# Side-chain substitutions in a minibinder against a Strongyloidea phosphotransferase

The target is a phosphotransferase from Strongyloidea, or possibly one domain of it.

Target sequence: MISGMYMGELVRIVIEKLARKGVMFKGDATAISKAGCFATKHVSEVETELEEGGKEKSFPKTREILREIGVRNITDEDCLHVAYISASVSTRAAYLTAAAIAEVLNHMKRPFVTVGVDGSVYRFHPFFKRLLDEKITALIDSGVKVTFG

Starting binder sequence: SSPKWERAREIVDSVPDPKLRKKLKKQLAKIEKLSESGPSSLSDVVVFIDAIFAFIFIMFDNITSKKELRLLIKLIKIFLELIEEAVDKVASN

A model of the two together, with the target as the first chain:
Amino acid sequence: MISGMYMGELVRIVIEKLARKGVMFKGDATAISKAGCFATKHVSEVETELEEGGKEKSFPKTREILREIGVRNITDEDCLHVAYISASVSTRAAYLTAAAIAEVLNHMKRPFVTVGVDGSVYRFHPFFKRLLDEKITALIDSGVKVTFG
Amino acid sequence: SSPKWERAREIVDSVPDPKLRKKLKKQLAKIEKLSESGPSSLSDVVVFIDAIFAFIFIMFDNITSKKELRLLIKLIKIFLELIEEAVDKVASN
Repeated sequence: MISGMYMGELVRIVIEKLARKGVMFKGDATAISKAGCFATKHVSEVETELEEGGKEKSFPKTREILREIGVRNITDEDCLHVAYISASVSTRAAYLTAAAIAEVLNHMKRPFVTVGVDGSVYRFHPFFKRLLDEKITALIDSGVKVTFG
Repeated sequence: SSPKWERAREIVDSVPDPKLRKKLKKQLAKIEKLSESGPSSLSDVVVFIDAIFAFIFIMFDNITSKKELRLLIKLIKIFLELIEEAVDKVASN
């Protein structure tokens, strides 16, 4: 299942565990422990900022998101970690979903297939959409032509 | 072996906790062996991807220091590149 709600919640759970271990947010897990506080749009925005950043990243958007959630002790390094945790979760989801779709398409043995993927993650997470579309195309048999609708 | 595998092994060797380091060395060796076999099918790629993310989440669950988290971030960068290579190899078959 690849719901945007599940992606954000998985990121939140990982970050909460790391904060409780004292490795993030100077050990303060209070704000990040609220279920649902890290949404699909946050996963997308954090990854976009990572992709757009340079060597001197201060992660202003990621910091703003965490502050809006209520996290008080936010370092630049915490923001980098949030970004890579988000990327790990979304990339895993994209690759596993692509493999599942490609398996179905390859077993259908149809030369022309239109793939319709819909959902808040696919529509509003451009890195996820790009990665998913690219890996479906890469994994289908050469005799299958796919169009993304 | 490629420079990416050498760098990954070096990072795992630098993990401070010896019990975690041993677990990660075993999992990295499994991933490397899957890569050497040369994924040739979709199911081979899924197994390879699963093994990489199993490593990542084992480390997330067992990290106790900022140093270990920094090491994991470096490994994630390498692993995402290795996944891309594996997918590209299968796509070119």

All structures and outcomes described here are computed predictions, and none has been checked by experiment.

Trial 1. S65R puts a long, positively charged side chain in a binder loop, where the serine only grazes target V23. The variant ranks about level with the starting design, which remains the parent sequence, the best so far and the basis for the next trial. R65 also just grazes V23, so its extra length seems to find no use.

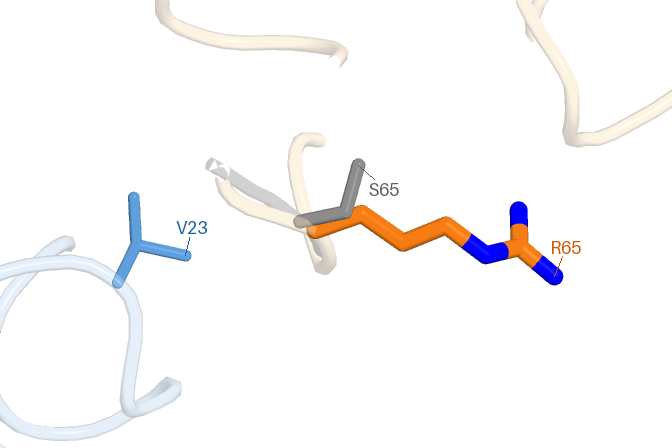
Close-up of S65R beside target V23, with the old side chain in gray, the new one in orange and the target's residues in blue. Throughout, dashed lines are the polar contacts of just the one model drawn; the description keeps to bonds found in a majority of the models.

Trial 2. I76M exchanges a branched side chain for a flexible one in binder helix 4, where I76 lightly touches target Y84 and S88. The predicted effect is negative. The variant cannot be placed reliably on the target, so there are no contacts to explain the loss.

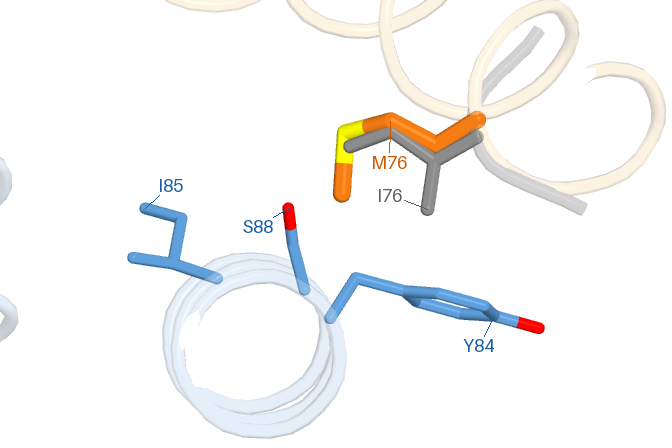
I76M with target Y84, I85 and S88.

Trial 3. L69M+I73G alters neighboring turns of binder helix 4. L69 rests against target L18, M24 and H81, and I73 against target H81 and Y84. The pair ranks lower than the parent sequence, and its binding arrangement is uncertain. Glycine removes a packing side chain and tends to loosen helices, a plausible cause, but the effects of the two substitutions cannot be separated.

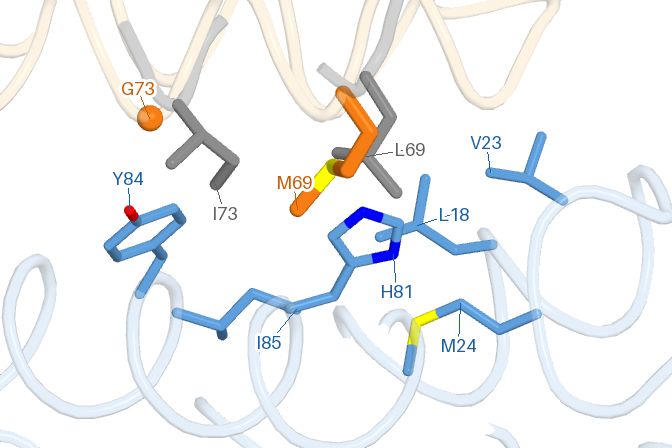
L69M+I73G with target L18, V23, M24, H81, Y84 and I85.

Trial 4. K77F+L80T makes one position in binder helix 4 aromatic and another smaller and more polar. K77 lies along target Y84, while L80 meets target T91. This variant is predicted to bind worse. No dependable model of the complex emerges, and either substitution, or both, could be responsible.

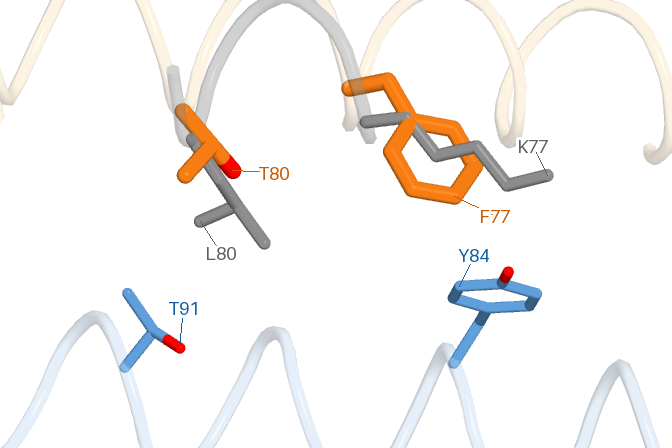
K77F+L80T near target Y84 and T91.

Trial 5. I73M keeps binder position 73 hydrophobic but changes the shape that sits against target H81 and Y84. The result is inferior by the score. The methionine's contacts cannot be assigned with confidence, though the loss suggests that hydrophobicity alone is insufficient and that isoleucine's compact, branched shape matters.

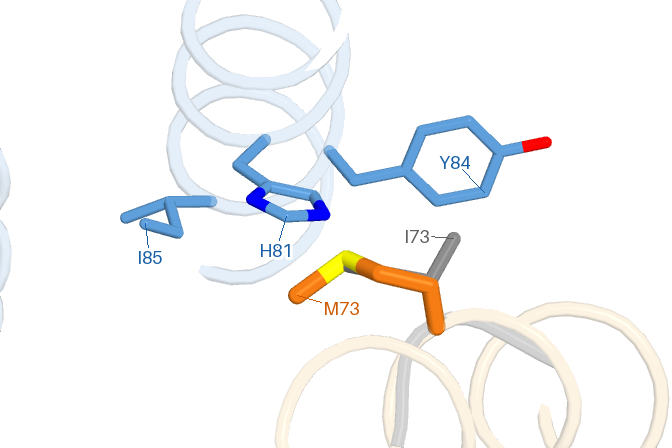
I73M beside target H81, Y84 and I85.

Trial 6. L69V shortens the binder side chain that contacts target L18, M24 and H81. The substitution is predicted to diminish binding, so the starting design is still the parent sequence. The complex is too uncertain to interpret in detail, but valine may be too short to span this patch, and it also favors helices less than leucine does.

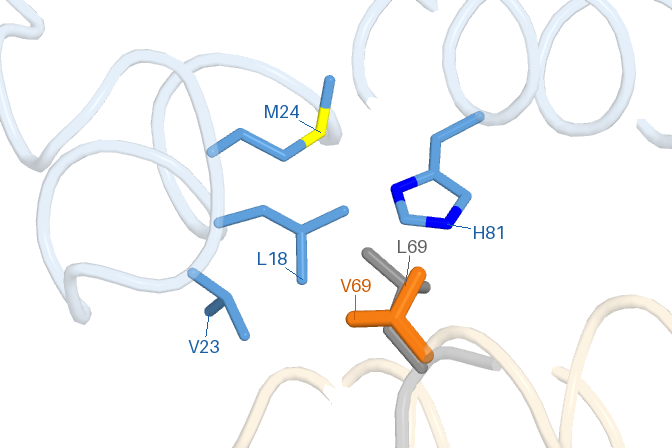
L69V laid onto the pose of the parent sequence, with target L18, V23, M24 and H81.

Trial 7. I83L moves a side-chain branch in binder helix 4, where I83 leans on target Y95. The variant ranks higher and becomes the parent sequence. L83 still meets Y95, and binder I49 gains contact with target L96. Leucine may fit the tyrosine ring in a way that lets the neighboring binder helix settle more snugly.

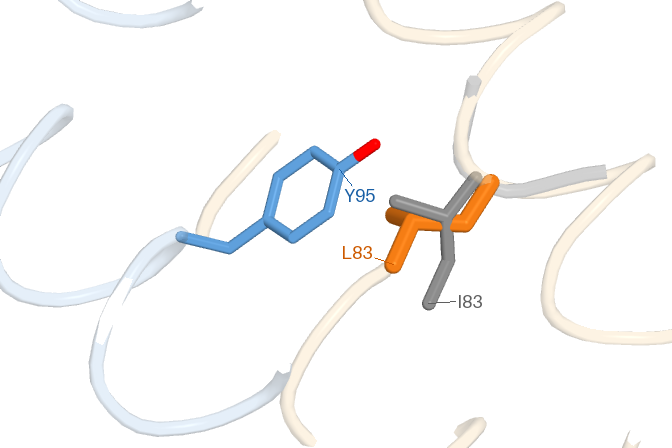
I83L against target Y95.

Trial 8. L69A leaves only a methyl group where the binder's leucine reaches target L18, M24 and H81. The predicted effect is negative, and leucine stays. A69 touches H81 and makes a backbone hydrogen bond to it, but misses L18 and M24. Binder F60 also loses target L18, and binder K66 loses target V23. As with valine, insufficient reach is the likely problem.

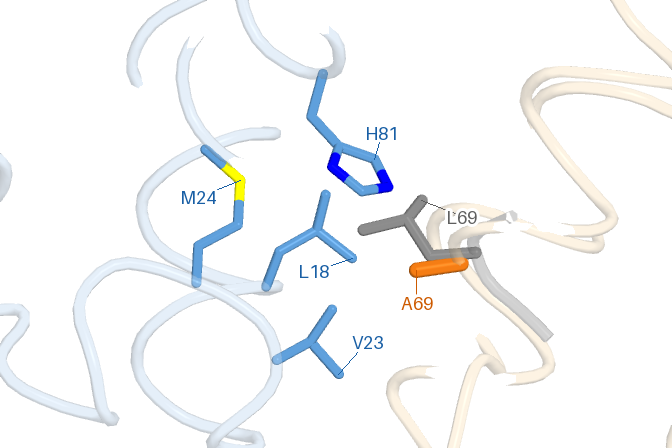
L69A with target L18, V23, M24 and H81.

Trial 9. F53W+F60I replaces two phenylalanines in binder helix 3, one with a larger ring system and one with a smaller aliphatic group. F53 contacts target S88, T91 and R92, and F60 contacts target V14, L18 and I85. The pair is predicted to bind far better, and both substitutions enter the parent sequence. W53 lies against S88 and R92, while I60 meets V14 and target K17. The broad indole may cover the arginine's side chain well, and isoleucine may fit more easily beside V14, but neither substitution can be credited alone.

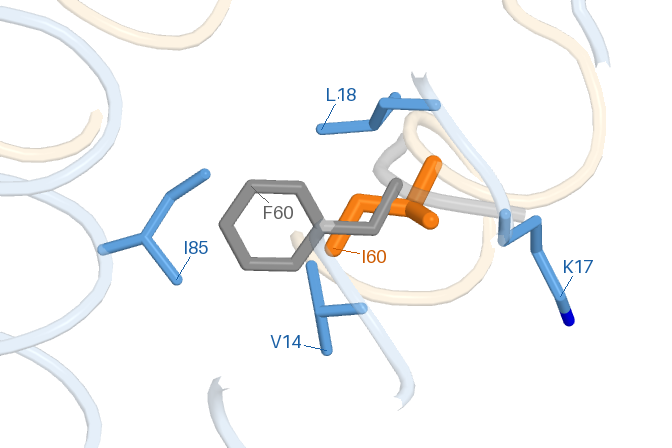
F60I with target V14, K17, L18 and I85.

Trial 10. N62G removes a side chain at the end of binder helix 3 that only brushes target K21. The ranking is essentially unchanged, and the parent sequence keeps N62. Glycine makes the same marginal contact, suggesting that the amide contributes little to the interface.

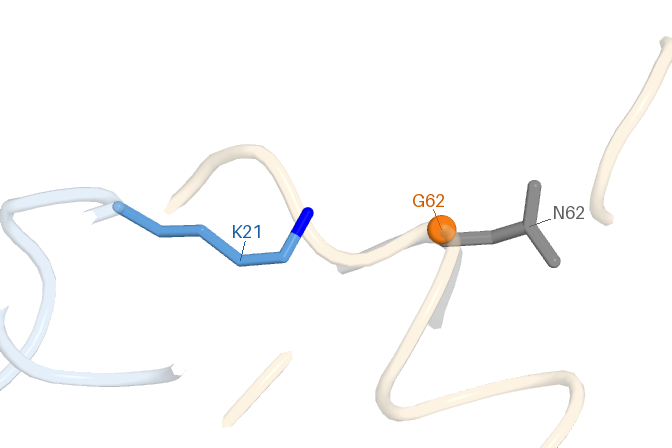
N62G near target K21.

Trial 11. R70K preserves the positive charge at a position in binder helix 4 where arginine both rests against target E77 and forms a salt bridge with it. Lysine is inferior by the score and is not kept. K70 retains the salt bridge but loses the packing, so arginine's broad guanidinium group probably offers something beyond charge.

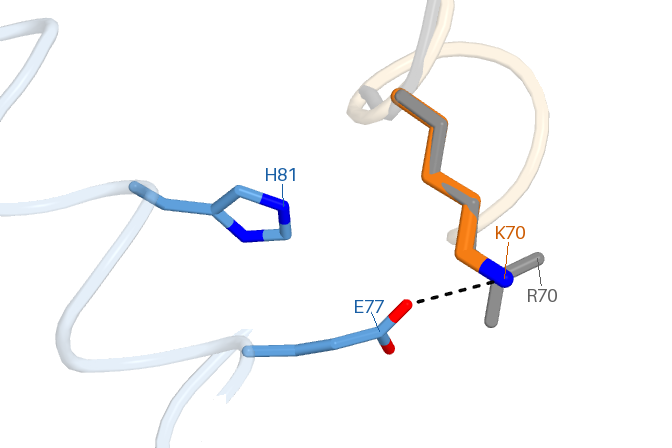
R70K with target E77 and H81.

Trial 12. D44E lengthens an acidic side chain in binder helix 3 that has no persistent contact with the target. The predicted effect is neutral, leaving the parent sequence as it is. E44 finds no steady partner either, as might be expected of a conservative change away from the interface.

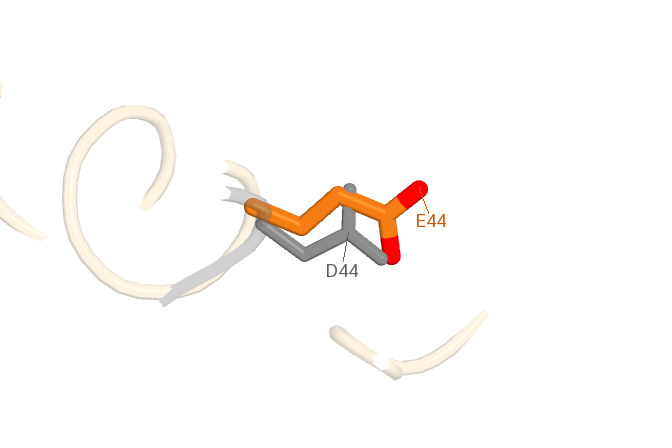
D44E, with no target residue close enough to be drawn.

Trial 13. I49F introduces an aromatic ring into binder helix 3, where isoleucine nestles against target Y95 and L96. The variant ranks far lower and is set aside. F49 loses both partners and merely skims target T91, while a salt bridge between binder D88 and target K135 disappears. The ring is probably too bulky for this site and may disturb how the binder sits.

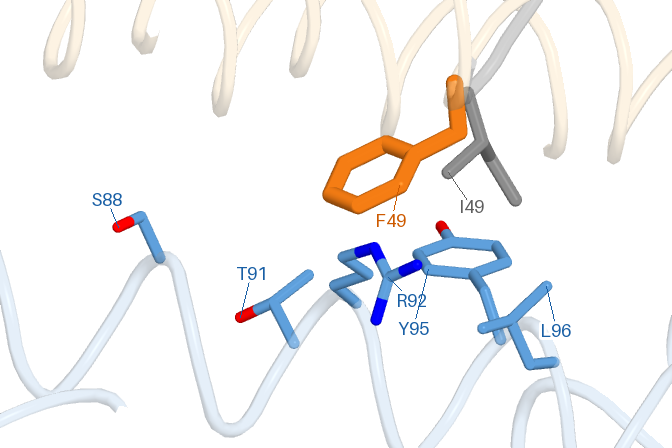
I49F among target S88, T91, R92, Y95 and L96.

Trial 14. L69R brings a charge to binder position 69, where leucine now contacts target L18, V23, M24 and H81. The two sequences rank about equally, and the parent sequence retains leucine. R69 lies against V23, M24 and H81, hydrogen bonds to H81 and the V23 backbone, and forms salt bridges with target E77 and D78. Binder I60 and I63 pick up L18, I63 leaves V23, and binder F57 gains target V14. Arginine apparently supplies the reach that valine and alanine lack, while the cost of shedding water may offset its new polar bonds.

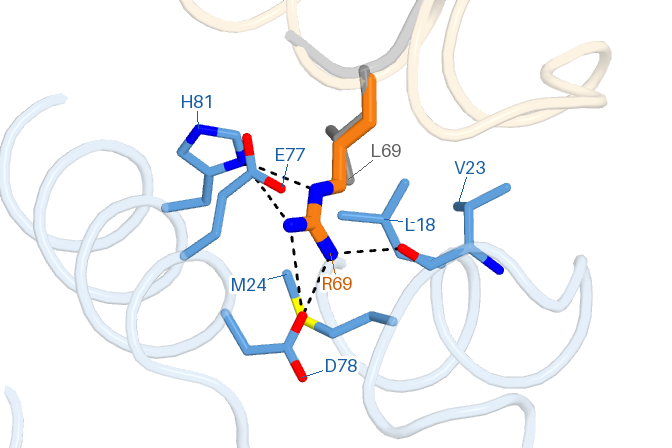
L69R with target L18, V23, M24, E77, D78 and H81.

Trial 15. L42W enlarges a residue in binder helix 3 that touches target A102, E103 and L139. The substitution is predicted to boost binding and is carried forward. W42 covers target A98, A99, A102 and L131, and the small alanines plausibly leave room for its flat ring. Binder I49 gains target R92 and binder V87 gains target F127, although binder A91 leaves target A138 and the salt bridge from binder D88 to target K135 is lost. That bridge therefore seems dispensable.

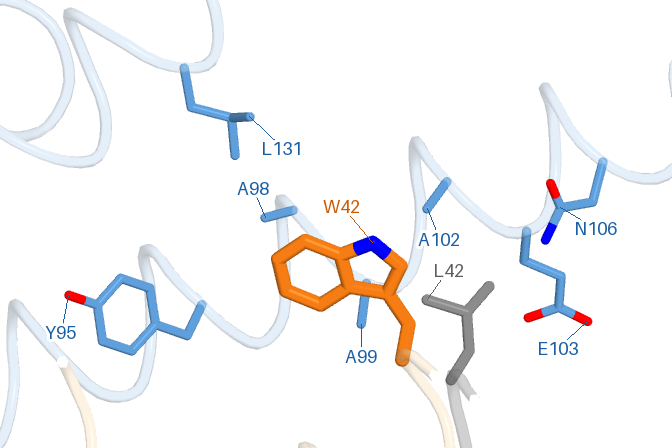
L42W with target Y95, A98, A99, A102, E103, N106 and L131.

Trial 16. E84K reverses a charge in binder helix 4. In the starting design, E84 hydrogen bonds to target Y95 and forms a salt bridge with target K135, but in the parent sequence it only grazes Y95. Lysine is superior by the score and joins the parent sequence. K84 likewise makes only glancing contact with Y95, so direct contacts do not explain the gain. Longer-range electrostatics or an effect on the binder's own helix might contribute.

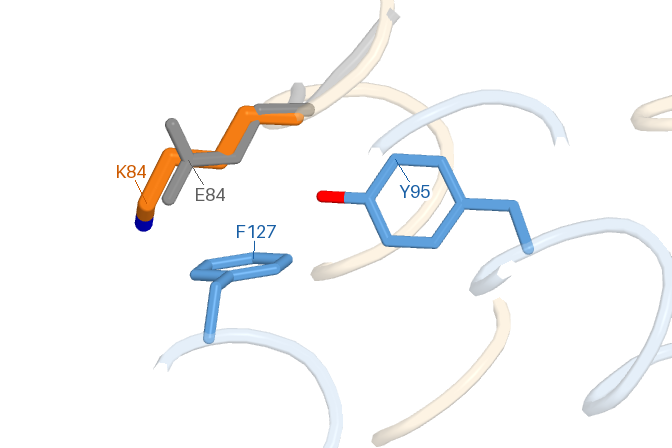
E84K near target Y95 and F127.

Trial 17. K77R exchanges one basic residue for another where binder helix 4 runs along target Y84. Predicted binding is about the same, so K77 stays. R77 keeps the packing and adds a hydrogen bond to Y84, which may bring little because water can satisfy the same groups.

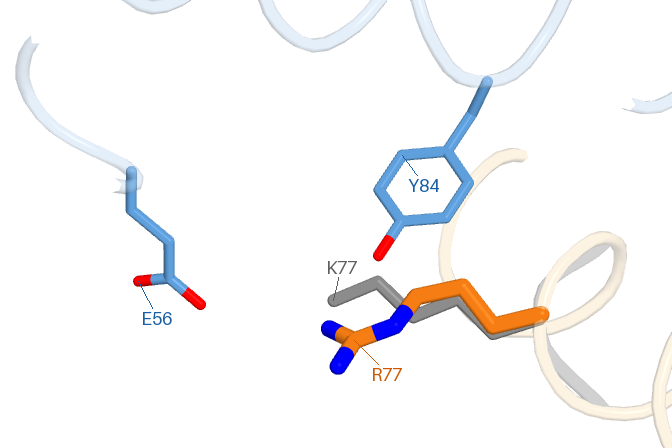
K77R with target E56 and Y84.

Trial 18. R70A+I76N shortens one side chain in binder helix 4 and makes another polar. R70 has its packing and salt bridge with target E77, and I76 now rests on target Y84. The combination ranks lower and is not adopted. A70 has no lasting target contact, while N76 trades Y84 for a hydrogen bond to target S88. Binder F57 gains target V14, binder I60 and I63 gain target L18, and I63 loses target V23. Giving up E77 is a plausible cost in light of R70K, but the asparagine may also contribute.

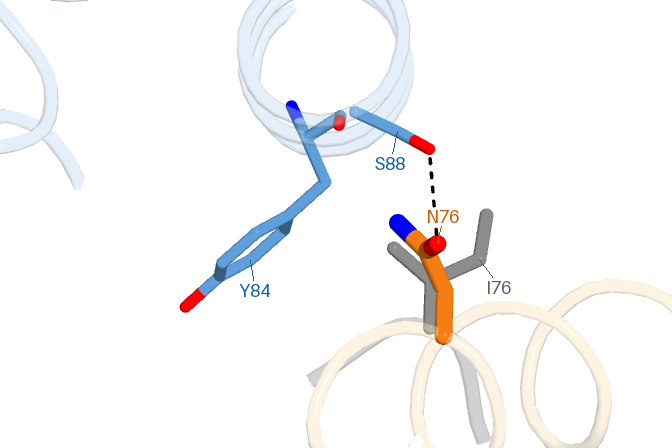
I76N beside target Y84 and S88.

The best design overall is the parent sequence established in trial 16, carrying L42W+F53W+F60I+I83L+E84K. It ranks far higher than the starting design, and its interface is predicted with confidence.

Final binder sequence: SSPKWERAREIVDSVPDPKLRKKLKKQLAKIEKLSESGPSSWSDVVVFIDAIWAFIFIMIDNITSKKELRLLIKLIKIFLELLKEAVDKVASN

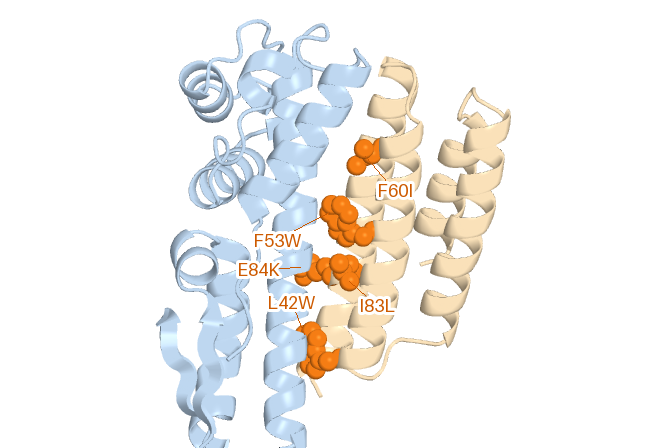
The whole final complex, with the target in pale blue, the binder in pale orange and the side chains that differ from the start as orange spheres.

The predictions favor a largely hydrophobic face on binder helices 3 and 4, with size matched to each site. On helix 3, they favor tryptophan at position 42 over target A98, A99 and A102, and a compact isoleucine at 49 against target R92, Y95 and L96. W53, against target S88, V89 and R92, and I60, against target V14 and K17, are supported as a pair.

On helix 4, binder position 69 appears to need reach toward target M24 and H81, which either leucine or arginine provides. Isoleucine is preferred to methionine at 73 and 76, beside target Y84, and leucine to isoleucine at 83, against target Y95. Among the binder's charged positions, the predictions favor arginine at 70 for target E77, accept lysine or arginine at 77, and prefer lysine to glutamate at 84. Binder D61 forms a salt bridge with target K17 in both the starting and final models, though no trial tests its importance.

The predictions argue against phenylalanine at binder position 49, short side chains at 69, and the combinations L69M+I73G, K77F+L80T and R70A+I76N. The substitutions tried at peripheral positions 44, 62 and 65 make little difference, and added hydrogen bonds or salt bridges do not by themselves ensure better predicted binding.